Designing a nanobody against an MGMT family protein

How can a binder cover exposed nonpolar groups without stranding the charged and polar groups beside them? This site on an MGMT family protein from an Anaerolineales bacterium mixes aromatic rings, carboxylates, amides and backbone across helices and loops, and any polar group that gives up water needs another partner. The structures and effects described here are model predictions, plausible but unchecked by experiment.

Target sequence: MSIELEQDAIVDIKERQIRYFGGAGKMLLPSRATIVALLQQIPEQKLITTDMVRRRLANQFNVQGTCPVTTKKALQAIAADNREAVAYWRVIKQNGELTGYCPGGQAQHAVLLQQEGITVEPKGKGLRVVQFRDRLVG

Starting nanobody: DVQLQASGGGSVQAGGSLRLSCVASQNVSRFSILGWYRQVPGSQRERVALIEVNYIRYAGSVEGRFTISRDNAKNSIYLQMNNLKPEDSAVYYCRAFRSRSYWGQGTQVTVSS

Structure prediction before any mutation:
């Protein structure tokens, strides 16, 4: 099982992936450093979804898409040790649900969001940001 | 607009202890990350310890020997360093983060064998 990448890679979209990316072309396998750099651009009290992370990186690298598996692994690795000391908690799931990638899971993720005045509510078995769309970066 | 003043460095023999202090010009309770970093000339600045609101993290090389803490009433962050080793020699910087990072000026720690 691969861990987060040390360097970016650009590879061909495989035939089985074409539908997911909406076309043939290249995809980015983002490195940890690339994800960290993106996270550093997110202002306090603002949020970004995992889908938006991938879209921004695809645009930045002028590729068809960004690999969701590699992106998730990088986000998980950053939250697990936070050696770059960045605001990883500002990344949430597409529907506003907390990722909980940090130690302590969604409960700790909620503490970090609440410190910035972001309200969190129960949603099913997990937690979600109240009115999360109002907090998304452009 | 936020000033951090680091102090408490010095020279000690291996096995010794030092306590670093960092005084902020504003409430430390307002920051999402408070931390201590260290740097040896020619290397990147290394994270030593962080306080993320209520969660504390340490670099593996210092865990069990160093303790980060804060005193909100004194707007201060501390690093208690026990059982010091020569490889702990570095300039130590405190950091406070919310929208941006604020850094102390650094305090030298030198551990002789």
């Amino acid at each position: 099982m691969s861990i987060e990448l040390e360097q970016d890679a650009i590879v061909d979209i495989k035939e089985r992936q074409i539908r997911y990316f909406g076309g043939a072309g290249k995809m980015l396998l983002p490195s940890r450093a690339t994800i960290v750099a993106l996270l550093q651009q997110i202002p306090e009290q603002k949020l970004i979804t995992t889908d938006m992370v991938r879209r921004r990186l695809a645009n930045q690298f002028n590729v068809q898409g960004t690999c969701p598996v590699t992106t998730k692994k990088a986000l998980q690795a950053i939250a697990a040790d936070n050696r770059e000391a960045v605001a990883y908690w500002r990344v949430i799931k597409q529907n506003g649900e907390l990722t909980g990638y940090c130690p302590g899971g969604q409960a700790q993720h909620a503490v970090l969001l609440q410190q910035e005045g972001i309200t969190v509510e129960p949603k099913g078995k997990g937690l979600r940001v109240v009115q999360f769309r109002d907090r998304l970066v452009g | 607009d936020v000033q951090l003043q680091a102090s408490g460095g010095g020279s000690v023999q291996a096995g010794g202890s030092l306590r670093l202090s960092c005084v902020a010009s504003q409430n430390v309770s307002r920051f999402s990350i408070l931390g201590w970093y260290r740097q040896v000339p020619g290397s990147q600045r290394e994270r030593v310890a962080l306080i993320e609101v209520n969660y504390i993290r340490y670099a593996g090389s210092v865990e069990g020997r160093f303790t980060i803490s804060r005193d909100n009433a004194k707007n201060s962050i501390y690093l208690q360093m026990n059982n010091l080793k020569p490889e702990d020699s570095a300039v130590y910087y405190c950091r406070a983060f919310r929208s941006r990072s604020y850094w102390g000026q650094g305090t030298q720690v030198t551990v002789s064998s």

Numbering runs sequentially along each chain and follows no antibody scheme. Each trial mutates the incumbent, the best design so far, and is compared with it.

Trial 1. A colleague expects the S32P, R98Y variant to bind more poorly than the incumbent. Is that the likely result?

Prediction: Yes, much poorer binding is expected. In the binder's CDR1, Ser32 rests against target Trp89, and proline adds contact with Gln115. In CDR3, tyrosine still touches target Glu44 and keeps a backbone hydrogen bond to Arg90, but loses the arginine's salt bridge to Glu44 and its bond to the Gln115 backbone. The missing charge is a plausible cause, although proline may also strain its loop.

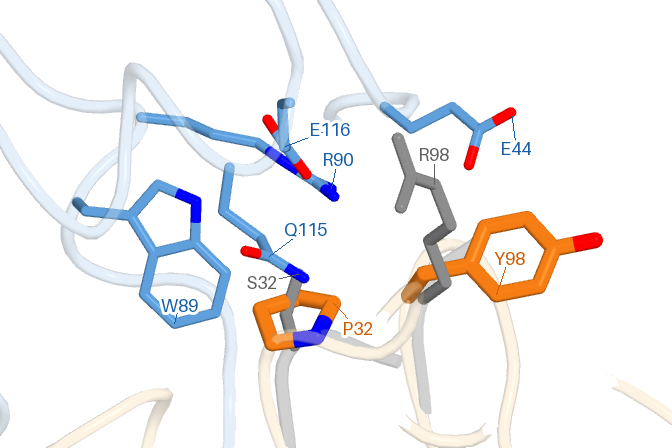
S32P and R98Y near target Glu44, Trp89, Arg90, Gln115 and Glu116, with old side chains gray, new ones orange and target residues blue. Each close-up shows one of several predicted models, with close polar atoms joined by dashes; the description keeps to bonds found in a majority of the models.

Trial 2. Might the F31H variant be expected to bind more poorly?

Prediction: Yes, weaker binding is expected. Phenylalanine and histidine at this CDR1 position both merely graze target Gln115, so the contacts do not explain the loss. The more hydrophobic ring may support the loop's shape.

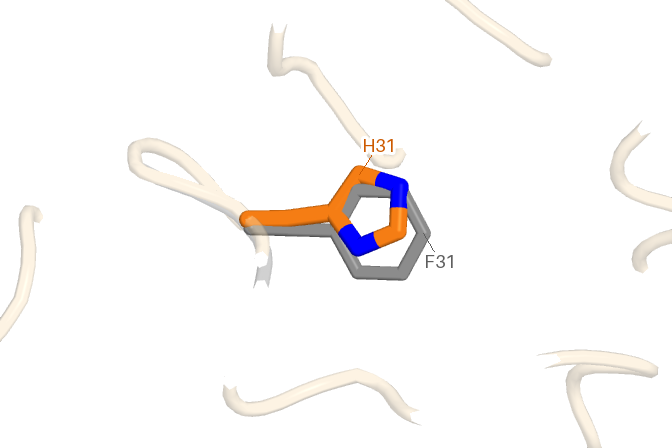
F31H, with no target residue close enough to be drawn.

Trial 3. Is the predicted effect of R30S with V53Y on affinity enhancing, neutral or detrimental?

Prediction: Strongly detrimental. Binder position 30, in CDR1, only trades a faint contact with target Gln115 for one with Glu44. In CDR2, Val53 lies against target Val111 and Gln115, whereas tyrosine leaves Val111, meets Trp89, Gln115 and Glu116, and hydrogen-bonds to Glu116. Other contacts rearrange, with binder Tyr55 leaving target Pro103 and binder Phe97 leaving Ala87. The large ring may displace the binder, though R30S could share the blame.

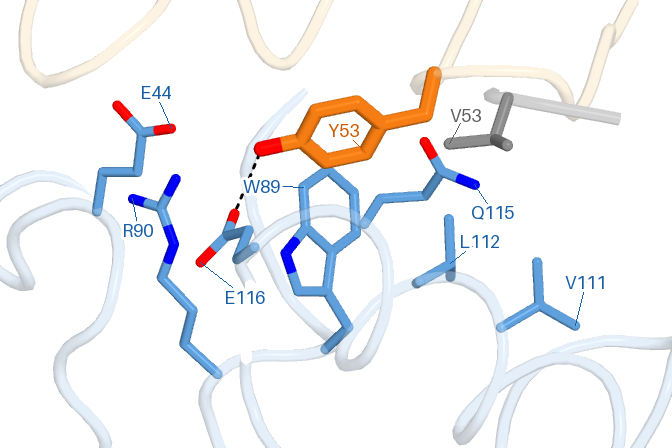
V53Y with target Trp89, Val111, Gln115, Glu116 and nearby residues.

Trial 4. Is the Y55Q variant predicted to be a poorer binder than the incumbent?

Prediction: Yes, a poorer binder in the model. The binder's CDR2 Tyr55 lies against target Pro103. Glutamine retains that contact, hydrogen-bonds to the proline's backbone and touches Gln108. Aromatic rings pair well with proline, and the new bond probably cannot repay the loss of that surface.

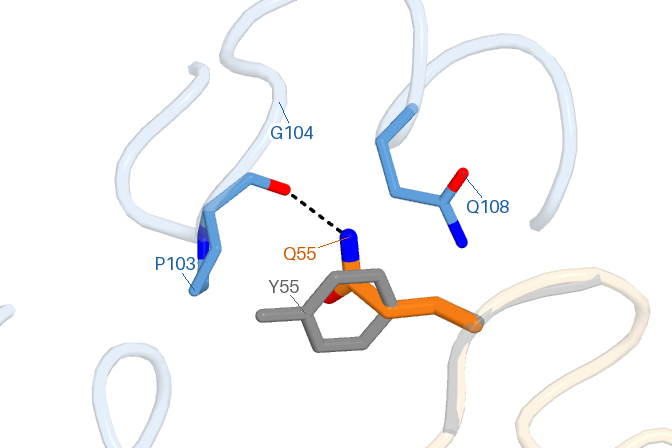
Y55Q beside target Pro103, Gly104 and Gln108.

Trial 5. Would a colleague be justified in predicting poorer binding for S32N with R57Y?

Prediction: Yes, binding is computed to weaken. Binder Asn32 stays on target Trp89 and adds a hydrogen bond to Gln115. In CDR2, Arg57 lies along target Asp81 and Asn82 and bonds to Tyr88 and the backbone of Ala79 and Ala80. Tyrosine instead bonds to target Gln108 and lies against Pro103, which binder Tyr55 no longer covers. The two tyrosines may compete, but neither mutation is tested alone.

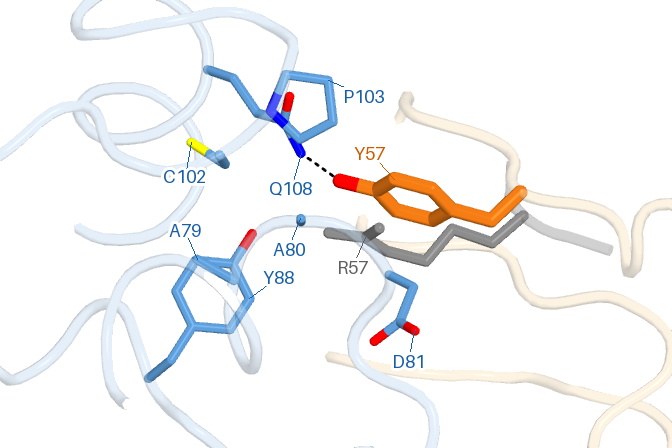
R57Y with target Ala79, Ala80, Asp81, Tyr88, Pro103 and Gln108.

Trial 6. Should poorer binding be expected from the F31L, R98V variant?

Prediction: Yes, it should bind far more poorly. Binder Leu31, like phenylalanine, only brushes target Gln115. Val98 keeps contact with target Glu44 and the backbone bond to Arg90, but forfeits the salt bridge and the bond to Gln115. The parallel with trial 1 suggests that arginine matters here, although trial 2 shows that position 31 is also sensitive.

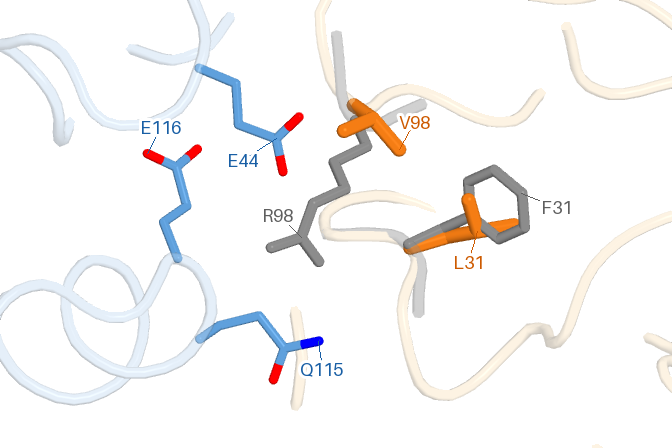
F31L and R98V near target Glu44, Gln115 and Glu116.

Trial 7. How should the modelled effect of S99Q on affinity be classified: enhancing, neutral or detrimental?

Prediction: Neutral, or nearly so. The binder's CDR3 Ser99 hydrogen-bonds to target Glu44, while glutamine bonds to that residue's backbone and touches Pro43. One polar contact appears to substitute for another, and the incumbent keeps serine.

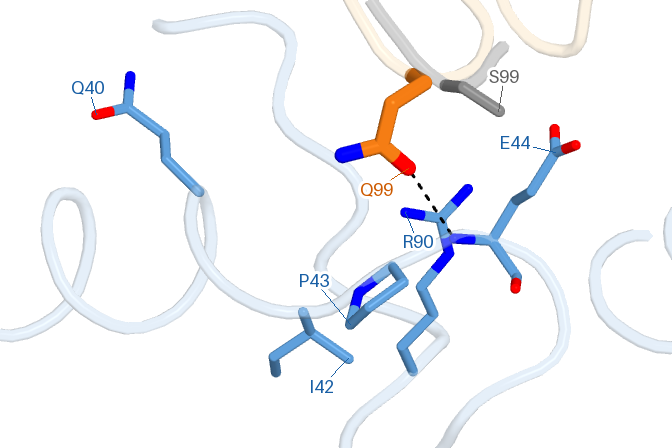
S99Q beside target Pro43, Glu44 and their neighbours.

Trial 8. Does the model make the F31S, I33W variant a poorer binder than the incumbent?

Prediction: Yes, a far poorer one in the model. In the binder's CDR1, Phe31 scarcely meets the target, but Ile33 nestles against target Ala85 and Trp89. The variant has no reliable bound arrangement, so new contacts cannot be assigned. Tryptophan may be too large, serine may loosen the loop, or both.

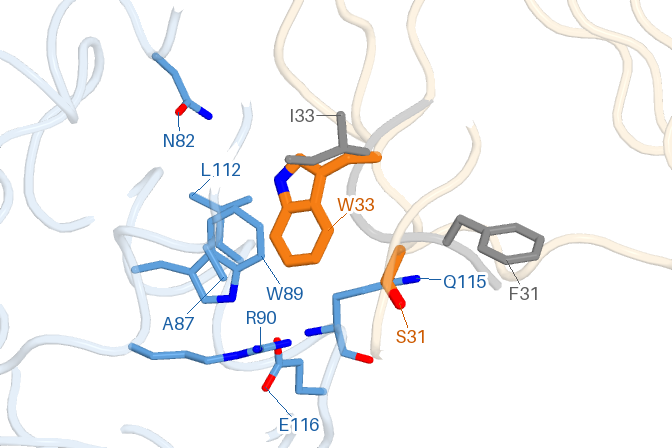
F31S and I33W laid onto the earlier design's pose, near target Asn82, Ala87, Trp89 and Gln115.

Trial 9. A colleague expects the S32I variant to bind more poorly than the incumbent. Do the predictions agree?

Prediction: No, it is expected to bind more strongly. Where binder Ser32 meets only target Trp89, isoleucine also reaches Gln115 and Glu116. Its branched hydrocarbon probably covers more of the indole ring and the nonpolar stems of those polar neighbours. The earlier proline and asparagine came with other mutations, so their own effects remain unknown. S32I is carried forward.

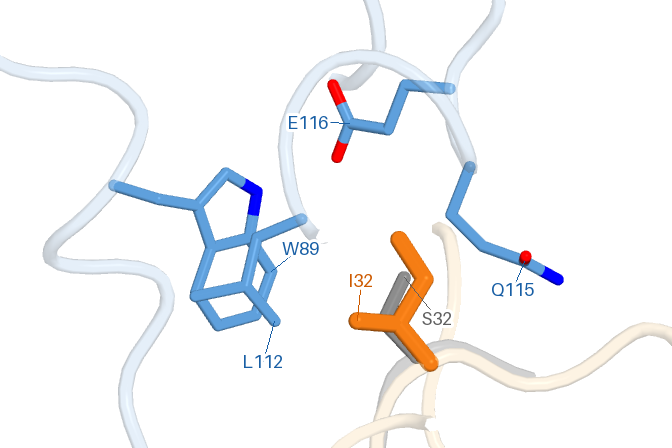
S32I among target Trp89, Leu112, Gln115 and Glu116.

Trial 10. Might I33L be expected to weaken binding?

Prediction: No, binding should be similar. Leucine at binder position 33 touches target Ala85 and Trp89 just as isoleucine does. This spot seems to accept different branching when size and hydrophobicity are preserved. The incumbent retains Ile33.

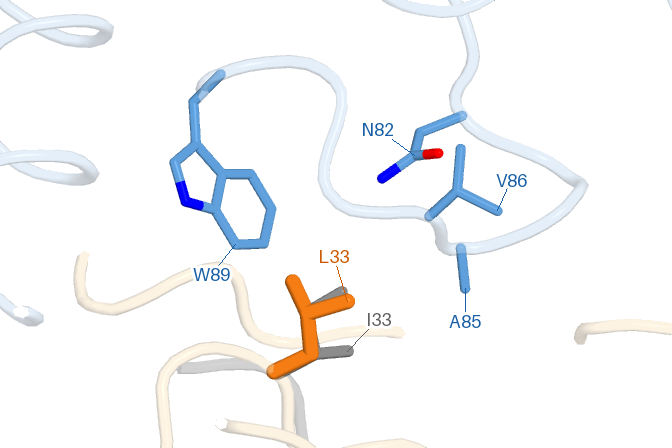
I33L beside target Asn82, Ala85, Val86 and Trp89.

Trial 11. Is the computed effect of N54D with R57T on affinity enhancing, neutral or detrimental?

Prediction: Enhancing. This comes despite lost CDR2 contacts. Binder Asn54 hydrogen-bonds to target Gln108, whereas aspartate has no lasting partner, and Thr57 gives up the arginine's network and just skims target Asp81. Meanwhile, in the binder's framework, Tyr37 gains a bond to the target's Arg83 backbone and Arg47 settles against Asp81. Binder Leu50 shifts from target Ala85 to Asn82, and binder Arg95 loses its bond to the Ala85 backbone.

A shorter residue at 57 may let the binder seat better on this loop, a benefit that the bulky tyrosine of trial 5 would not offer. Neither mutation can be credited alone, and both are carried forward.

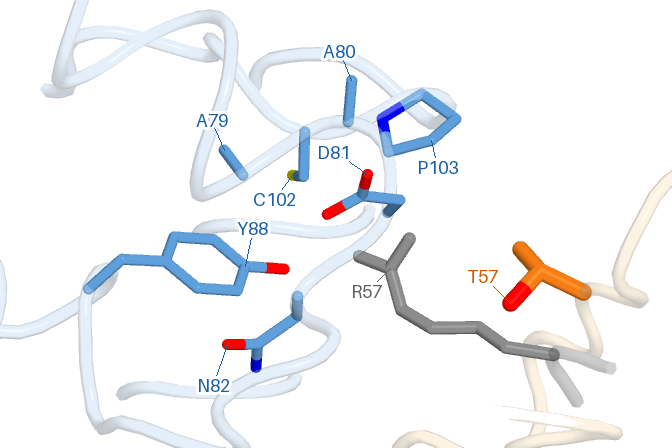
R57T near target Ala79, Ala80, Asp81, Asn82 and Tyr88.

Trial 12. Is the variant with I33W alone predicted to be a poorer binder than the incumbent?

Prediction: Yes, a much poorer binder is expected. Binder Ile33 fits against target Ala85 and Trp89, but with tryptophan the model cannot place the nanobody with confidence. This mutation is therefore damaging even without F31S. Since leucine is tolerated, excess bulk is the likely reason.

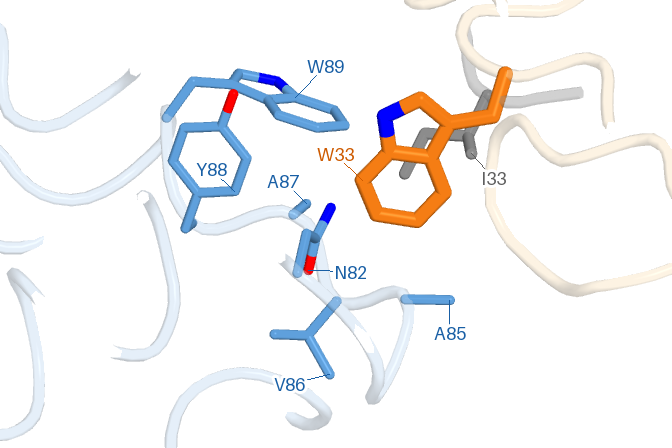
I33W near target Asn82, Ala85, Tyr88 and Trp89.

Trial 13. A colleague predicts that the E52V variant binds more poorly than the incumbent. Is that view supported?

Prediction: Yes, modelled binding is far weaker. The binder's CDR2 Glu52 hydrogen-bonds to target Asn82 and Tyr88, lies against the Tyr88 ring, and bonds through its backbone to Gln108. The valine variant yields no trustworthy complex. Its side chain cannot accept hydrogen bonds, which probably leaves the target's amide and hydroxyl unpaired.

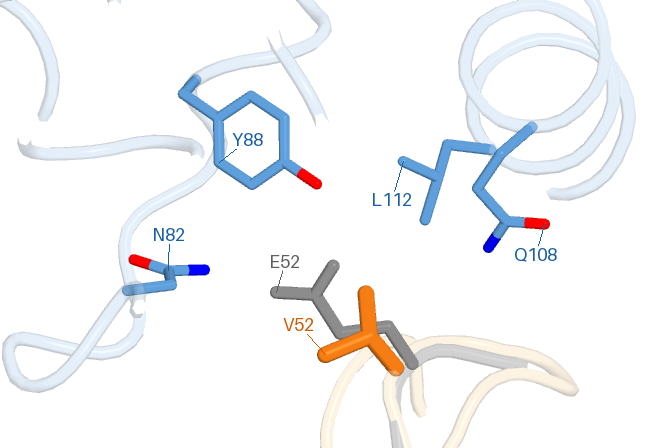
E52V laid onto the earlier design's pose, with target Asn82, Tyr88, Gln108 and Leu112.

Trial 14. Might the E52T variant be expected to bind more poorly?

Prediction: Yes, much poorer binding is expected. Threonine offers a hydroxyl in place of the binder's carboxylate, yet the binding mode is again uncertain. Polarity alone seems insufficient. Both replacements are short, branched and neutral, so bridging target Asn82 and Tyr88 may take glutamate's reach, its charge or both.

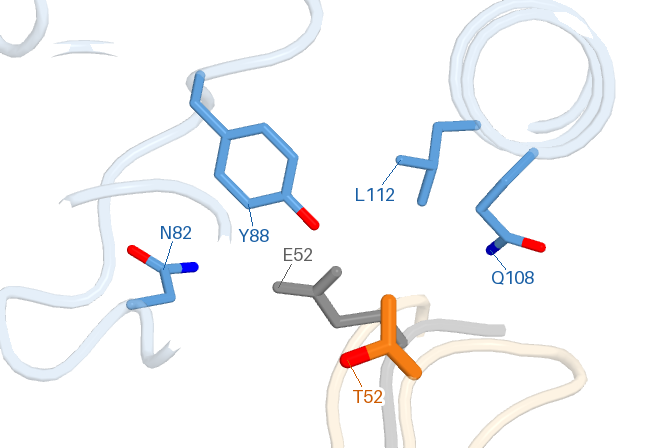
E52T with target Asn82, Tyr88, Gln108 and Leu112.

Trial 15. Is R95N predicted to be enhancing, neutral or detrimental for affinity?

Prediction: Strongly detrimental. In the incumbent's CDR3, Arg95 hydrogen-bonds to the backbone of target Glu84 and rests on Ala85. Asparagine hardly reaches Ala85. Binder Arg47 swaps its packing and backbone bond at target Asp81 for a salt bridge, and binder Leu50 leaves Asn82. The long arginine probably helps hold the nanobody against this whole loop.

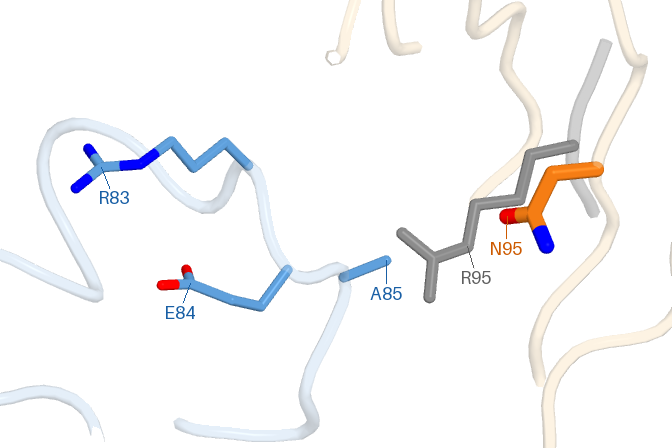
R95N beside target Arg83, Glu84 and Ala85.

The best design overall carries S32I, N54D and R57T, and is predicted to bind better than the starting nanobody, with a confidently modelled interface.

Final nanobody: DVQLQASGGGSVQAGGSLRLSCVASQNVSRFIILGWYRQVPGSQRERVALIEVDYITYAGSVEGRFTISRDNAKNSIYLQMNNLKPEDSAVYYCRAFRSRSYWGQGTQVTVSS

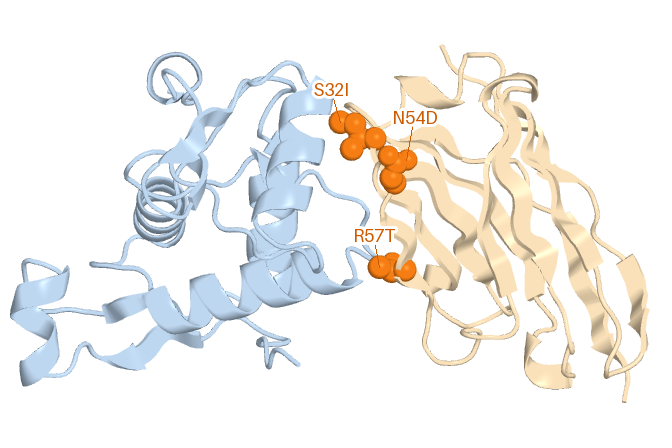
The whole final complex, with the target pale blue, the binder pale orange and side chains that differ from the start shown as orange spheres.

What does this target want from a binder? Around target Trp89, the predictions favor medium-sized aliphatic side chains: isoleucine at binder position 32, and isoleucine or leucine at 33. They favor binder Glu52 for target Asn82 and Tyr88, Arg95 for the Glu84 backbone, and Tyr55 for Pro103. Binder Phe31 is preferred despite little direct contact, while position 99 accepts serine or glutamine. On evidence from paired mutations only, they also favor binder Arg98 opposite target Glu44, compact Val53 against Val111, and Asp54 together with Thr57.

The predictions argue against tryptophan at binder position 33, short neutral residues at 52 and 95, and trading the ring at 55 for an amide. They also caution against choosing a mutation simply because it adds a hydrogen bond, since the fit of the surrounding interface appears to matter more.